Target, a YdhG-like domain-containing protein from Shimia: MPPKYPSDIETTIAGWPEAAKTCFHALRKVIFQTAASNSAVGTLEEVLKWGEPSFLTSQTRSGTTLRISWKPKTPDEIGVFVICRTDMLKQVRALYPEAFRYEGTRAAYLPLSHPIPEEAVAYLAMRAQTYHLETR

Starting design, a 71-residue minibinder: SRLRRTLRAALRAIREQAREIRRDIRRFLRSGSTDPASKRRFYNSVQVKYLIAMMLYRRALRLMREIAAEA

The predicted pose of the binder on its target:
Amino acid sequence: MPPKYPSDIETTIAGWPEAAKTCFHALRKVIFQTAASNSAVGTLEEVLKWGEPSFLTSQTRSGTTLRISWKPKTPDEIGVFVICRTDMLKQVRALYPEAFRYEGTRAAYLPLSHPIPEEAVAYLAMRAQTYHLETR
Amino acid sequence: SRLRRTLRAALRAIREQAREIRRDIRRFLRSGSTDPASKRRFYNSVQVKYLIAMMLYRRALRLMREIAAEA
Repeated sequence: MPPKYPSDIETTIAGWPEAAKTCFHALRKVIFQTAASNSAVGTLEEVLKWGEPSFLTSQTRSGTTLRISWKPKTPDEIGVFVICRTDMLKQVRALYPEAFRYEGTRAAYLPLSHPIPEEAVAYLAMRAQTYHLETR
Repeated sequence: SRLRRTLRAALRAIREQAREIRRDIRRFLRSGSTDPASKRRFYNSVQVKYLIAMMLYRRALRLMREIAAEA
């Protein structure tokens, strides 16, 4: 079973549309499943960063932060955000060009009206969670 | 086509993972490190690349089936 939301996460998403909460839950499930598939990632830390639900590899420091947020400016979409100065979304886009609406190098948006693309989300999560384990 | 471009990108990414695994093996063997922490870091790095390559392999197979279905 996926872990229960921390109370601050639960409070934050309580203000989101029901469809956005549904998508958040689905995204969260894939993110935790991906972390569980790789012991090098460890247990994810779920916290707010700048008021937004965030997933960190705090125990192992194996990867970079994923952030999920719903914004009123794009009410029919939920966003998955990577940290600045990575080319991670370019790499994800090359493999899954239709899975997300890509905005810049930091944001991958999903429509609230459709099931999430679980394979693409798992790939994005794996790359974020293991970002620092890759060598050049 | 987009499907074929995407398949080529997946195959390229698989080859990159394979190259990185070989690089990790060479680096570890040259280091001569025997302590458990060094061995664990080496194993984790290779296993991560293997898992990524397996995700890419599944993606490539799905793309190949889609391309074949267009014919």

The target site combines nonpolar and aromatic residues (L95, Y96, Y123, M126) with acidic ones (E98, E119, E134) and a polar patch around N38. The binder's first helix lies against target A94, L95 and P97, while its second runs from A40 across M126 and Y123 to E119. All structures and binding outcomes here are computed, not measured.

## Step 1: positions 24 and 48

Problem: Binder D24 hydrogen-bonds to target T135, and binder V48 rests against target T130. What does D24K/V48Y do?

Solution: Predicted binding is about the same, so neither substitution is kept. Y48 extends to target L133 and E134 and hydrogen-bonds to the L133 backbone, but K24 loses hold of the target. Gain and loss may cancel.

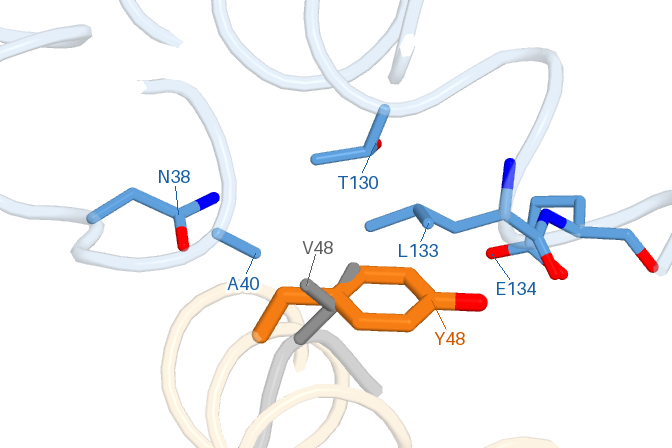
V48Y near target T130, L133 and E134, with the old side chain gray, the new one orange and target residues blue. Dashes in these pictures mark polar contacts in a single prediction; the text goes by what most predictions agree on, which may be fewer bonds.

## Step 2: positions 10 and 20

Problem: On the first helix, binder A10 grazes target L95, and binder E20 grazes target T135 and R136. How does A10V/E20R fare?

Solution: The design is predicted to bind more tightly and becomes the best design so far. V10 settles against target L95, as does binder A13, and binder R59 gains a salt bridge to target E98. R20 only brushes target E134. Better nonpolar cover of L95 is a plausible cause, though the substitutions are not tested separately.

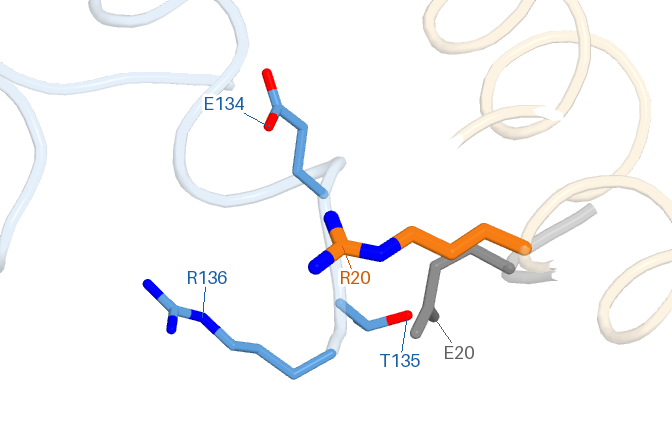
E20R beside target E134, T135 and R136.

## Step 3: positions 20 and 27

Problem: Binder R20 lightly touches target E134, while binder R27 has no lasting contact. What follows from R20D/R27Q?

Solution: Predicted binding hardly moves, and the pair is dropped. Neither new residue engages the target, which suggests that these arginines contribute little at this stage.

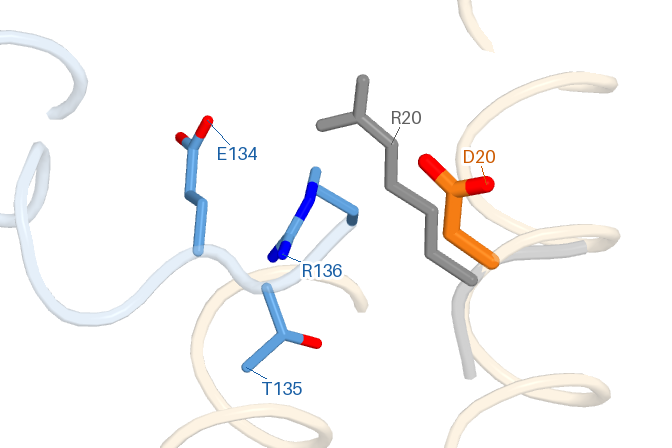
R20D with target E134, T135 and R136.

## Step 4: positions 13 and 20

Problem: Binder A13 sits against target L95, and binder R20 skims target E134. What is the effect of A13Y/R20E?

Solution: The variant is predicted to bind about as well and is not adopted. Y13 keeps L95 and adds target Q91, while E20 puts a negative charge near E134. Extra contact may offset repulsion, or both may matter little.

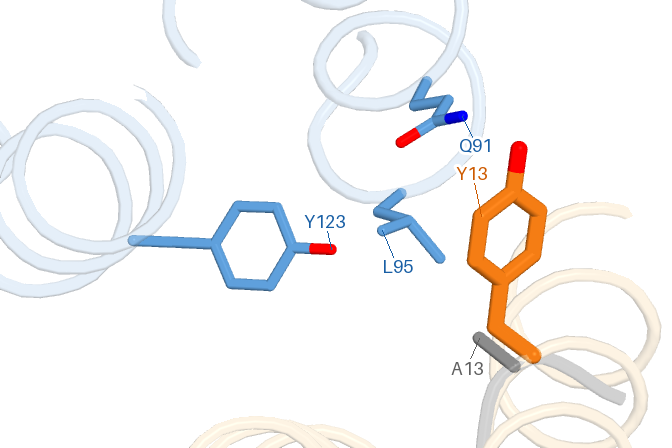
A13Y among target Q91, L95 and Y123.

## Step 5: positions 52 and 58

Problem: On the second helix, binder I52 contacts target M126 and E134, and binder R58 just reaches target E119. What happens with I52E/R58E?

Solution: There is no clear change in predicted binding, so the best design so far stands. E52 keeps M126, hydrogen-bonds to target Y123 and forms a salt bridge with target R127, but lies near the like-charged E134. E58 has no stable contact. Polar partners around position 52 may explain why it accepts a charge.

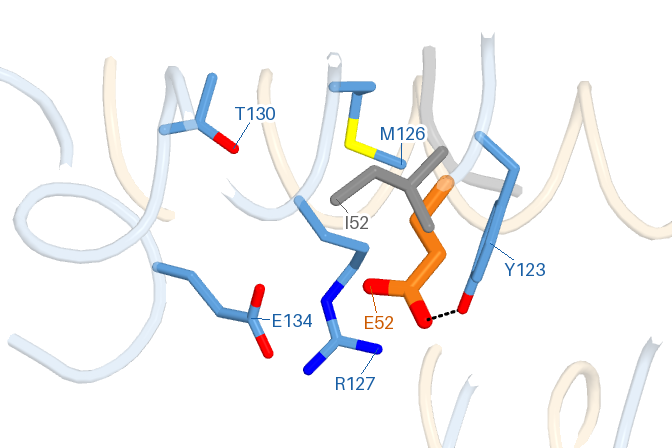
I52E with target Y123, M126, R127 and E134.

## Step 6: positions 58 and 62

Problem: Binder R62 forms a salt bridge with target E119, which binder R58 only grazes. How does R58N/R62H compare?

Solution: Binding is predicted to stay much the same, and the substitutions are set aside. N58 still grazes E119, while H62 loses the bridge. That bridge appears dispensable, perhaps because water competes well for charges at the edge of an interface.

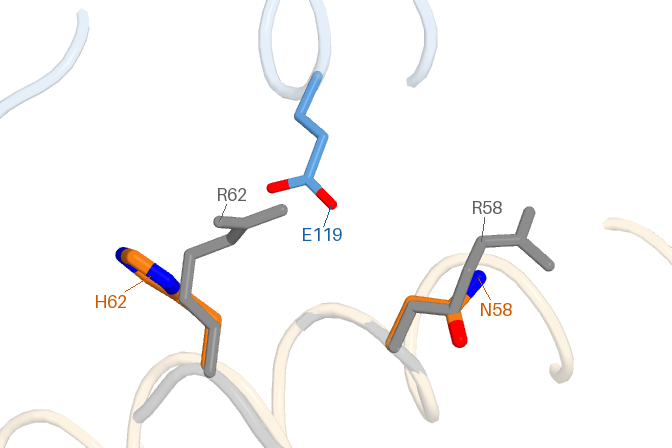
R58N and R62H near target E119.

## Step 7: positions 52 and 56

Problem: Binder I52 lies against target M126 and E134, and binder L56 against target Y123. What does I52S/L56K do?

Solution: This design is predicted to bind far more weakly and is rejected. S52 retains only M126, K56 meets target L95 instead of Y123, and binder L51 loses M126. Shrinking one nonpolar side chain and putting a charge on its neighbour probably disrupts the central packing, though their shares are unknown.

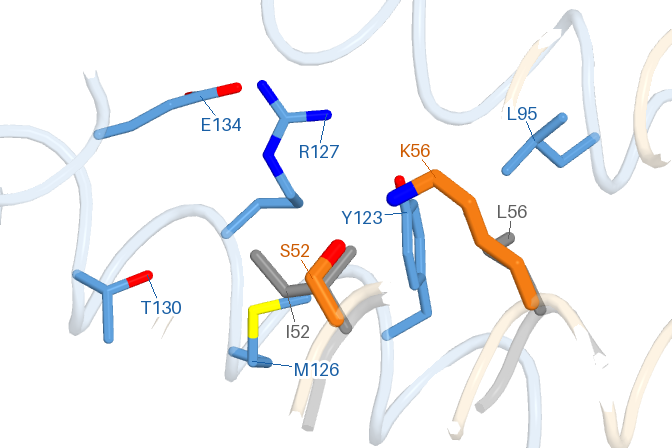
I52S and L56K with target L95, Y123, M126 and E134.

## Step 8: positions 49 and 52

Problem: Binder K49 brushes target L133, and binder I52 touches target M126 and E134. How does K49P/I52F fare?

Solution: Predicted binding is essentially level, so the pair is not kept. F52 spreads over target Y123, M126 and R127, which apparently leave room for a ring. P49 makes no lasting contact. Proline usually strains a helix, and the contacts do not explain why no net cost appears.

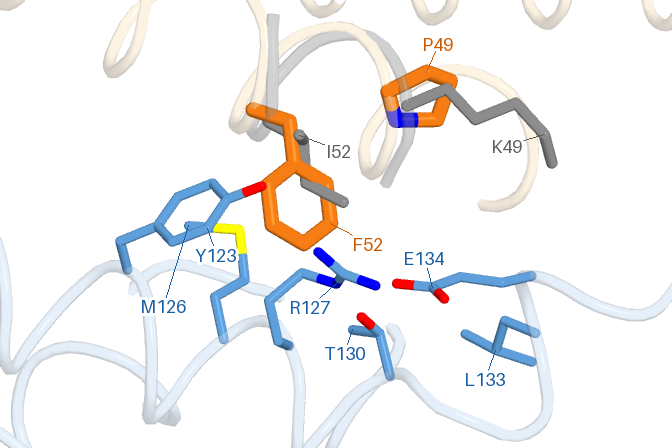
K49P and I52F with target Y123, M126, R127 and L133.

## Step 9: positions 51 and 59

Problem: Binder L51 rests on target N38 and M126. Binder R59 hydrogen-bonds to the target's L95 backbone, contacts Y96 and E119, and forms a salt bridge with E98. What follows from L51F/R59M?

Solution: Much weaker binding is predicted, and the variant is discarded. The modelled placement is too uncertain to read contacts from. Methionine cannot reproduce arginine's polar bonds, and phenylalanine may crowd position 51, so either could be responsible.

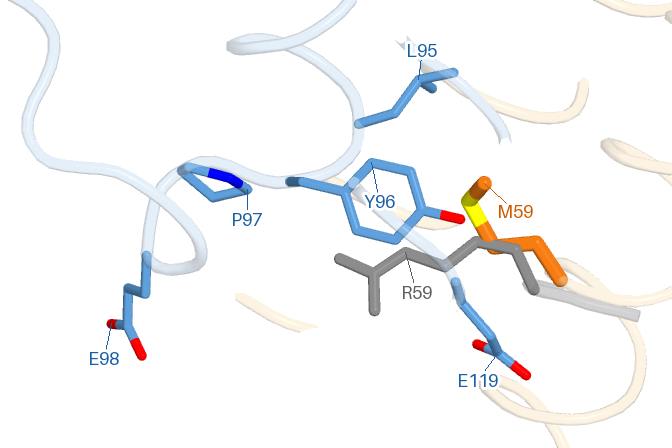
R59M with target L95, Y96, E98 and E119.

## Step 10: positions 10 and 44

Problem: Binder V10 contacts target L95, and binder N44 contacts target A40. What is the effect of V10P/N44K?

Solution: The design is predicted to bind more weakly and is dropped. Both new residues keep those partners, but binder T6, A13 and L51 lose target P97, L95 and M126, respectively. Proline lacks the backbone hydrogen-bond donor a helix needs and may distort the first helix, although K44 could also contribute.

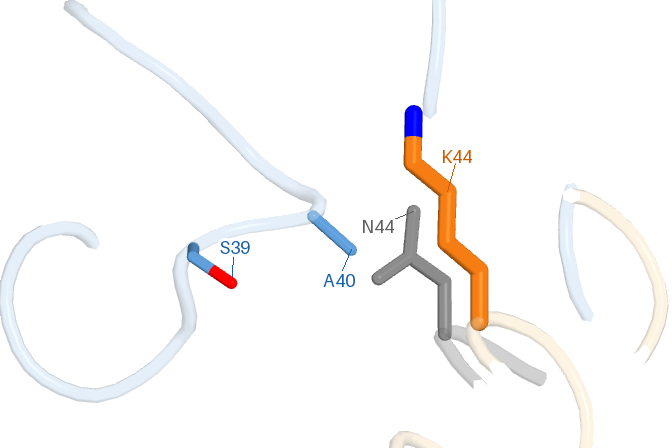
N44K beside target S39 and A40.

## Step 11: positions 23 and 59

Problem: Binder R23 grazes target R136, while binder R59 engages target L95, Y96, E98 and E119. What happens with R23Y/R59E?

Solution: Predicted binding becomes far weaker, and the best design so far is retained. Y23 has no stable contact. E59 hydrogen-bonds to target Y96 but loses the bonds to the L95 backbone and E98, and sits near the negative E119. Reversing the charge in this acidic setting is the likely cause.

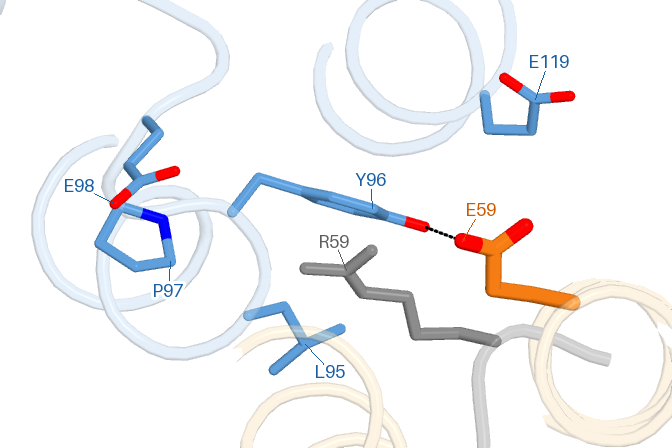
R59E with target L95, Y96, E98 and E119.

## Step 12: positions 23 and 52

Problem: Binder R23 just reaches target R136, and binder I52 meets target M126 and E134. How does R23L/I52M compare?

Solution: The two designs are predicted to bind similarly, so nothing is carried forward. L23 still skims R136, and M52 lies against target M126 and R127. Flexible, nonpolar methionine seems an adequate stand-in for isoleucine.

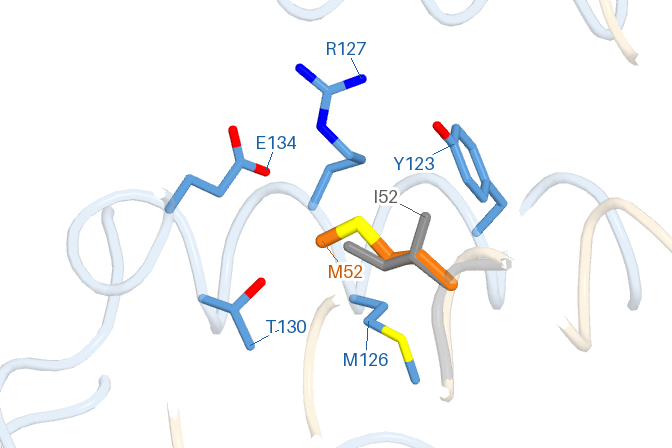
I52M with target M126, R127 and E134.

## Step 13: positions 42 and 52

Problem: Binder F42 makes no regular contact with the target, and binder I52 touches target M126 and E134. What does F42V/I52L do?

Solution: It leaves predicted binding roughly unchanged and is not kept. V42 also stays clear of the target, while L52 adds target Y123 and R127. Position 52 appears to accept varied shapes without rewarding extra contact.

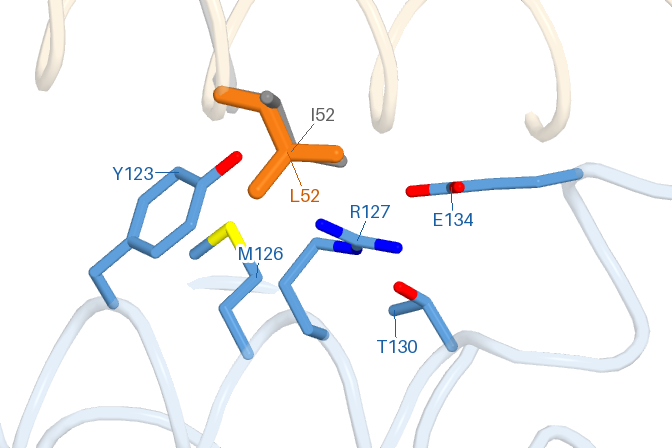
I52L among target Y123, M126, R127 and E134.

## Step 14: positions 17 and 48

Problem: Binder Q17 has no lasting target contact, and binder V48 rests on target T130 and L133. What follows from Q17Y/V48T?

Solution: This variant is predicted to bind more tightly and becomes the best design so far. Y17 lies against target E134 and hydrogen-bonds to it. T48 keeps T130 and hydrogen-bonds to target N38. Tyrosine offers reach, and threonine adds a hydroxyl at about valine's size, so either or both may suit these polar partners.

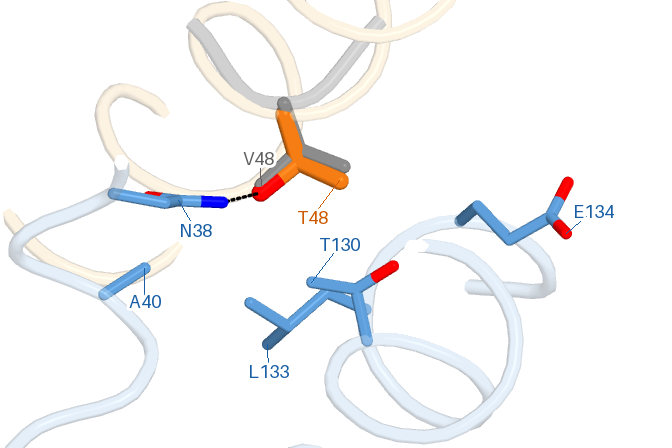
V48T with target N38, T130 and L133.

## Step 15: positions 9 and 51

Problem: Binder A9 grazes target A94 and L95, and binder L51 contacts target N38 and M126. How does A9Y/L51M fare?

Solution: No real shift in binding is predicted, and the pair is left out. Y9 rests against A94, while M51 keeps both partners and adds target S37. Methionine probably preserves leucine's packing, and the added contacts bring no evident benefit.

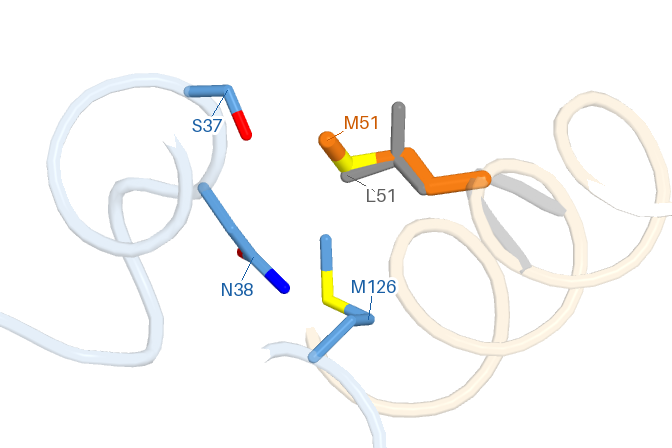
L51M beside target S37, N38 and M126.

## Step 16: positions 20 and 55

Problem: Binder R20 now forms a salt bridge with target E134, and binder M55 spans target A122, Y123 and M126. What is the effect of R20L/M55V?

Solution: Weaker binding is predicted, so both substitutions are rejected. L20 loses the bridge, and the shorter V55 no longer reaches A122. Earlier replacements of R20 were tolerated, which hints at poorer filling by V55, but they preceded the bridge, so both losses may count.

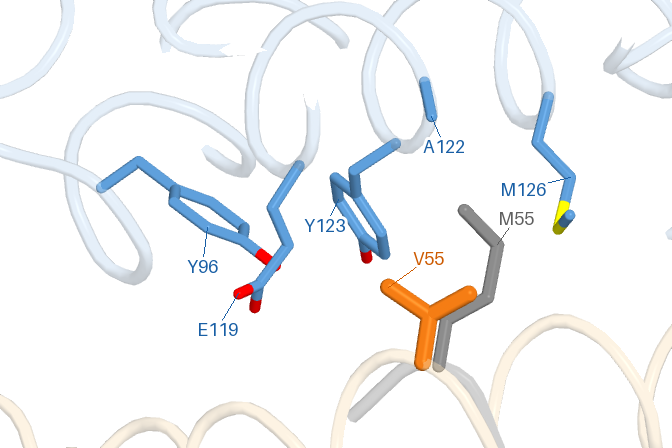
M55V with target A122, Y123 and M126.

## Step 17: positions 52 and 59

Problem: Binder I52 contacts target Y123, M126 and E134, and binder R59 engages target L95, Y96, E98 and E119. What happens with I52F/R59M?

Solution: The variant is predicted to bind far more weakly and is discarded. F52 covers target Y123, M126 and R127, as in step 8, while M59 keeps only Y96. Binder V10 also loses target L95, and binder Y17 trades its hydrogen bond to E134 for one to R127. Since F52 was tolerated earlier, losing arginine's polar bonds is the likelier cause.

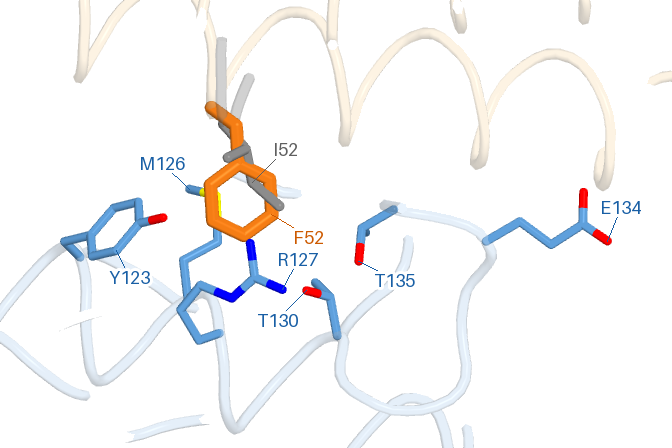
I52F with target Y123, M126, R127 and E134.

## What the target wants

The best design overall carries A10V/E20R from step 2 and Q17Y/V48T from step 14. It is predicted to bind far more tightly than the start, with a confidently modelled interface.

Final design: SRLRRTLRAVLRAIREYARRIRRDIRRFLRSGSTDPASKRRFYNSVQTKYLIAMMLYRRALRLMREIAAEA

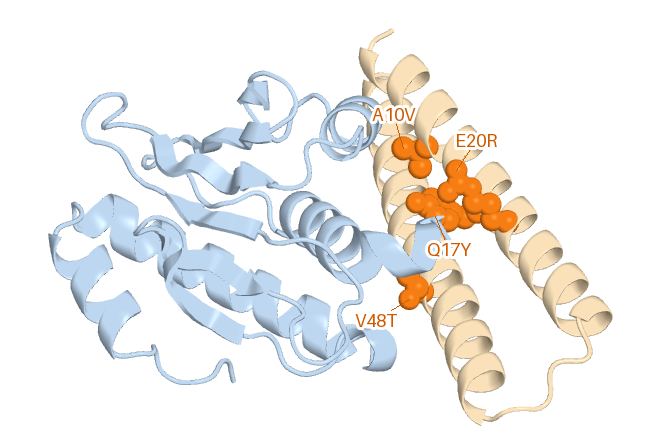
The final complex, with the target pale blue, the binder pale orange and side chains that differ from the start as orange spheres.

The predictions favor arginine at binder position 59, where it can bond to the target's L95 backbone and E98. Every variant replacing it is predicted to bind far more weakly, though each carries a second substitution.

They also favor nonpolar side chains at binder positions 51, 55 and 56 against target M126, A122 and Y123, with V10 and A13 covering target L95. Binder position 52 accepts isoleucine, leucine, methionine, phenylalanine and even glutamate. Around this centre, the preferred design has binder Y17 and R20 meeting target E134, and binder T48 bonding to target N38. The salt bridge from binder R62 seems optional.

The predictions argue against methionine or glutamate at position 59, and against the combinations I52S/L56K, V10P/N44K and R20L/M55V. The likely lessons are to keep the centre well filled, keep the first helix regular, and give the target's acidic residues positive charges or hydrogen-bond donors.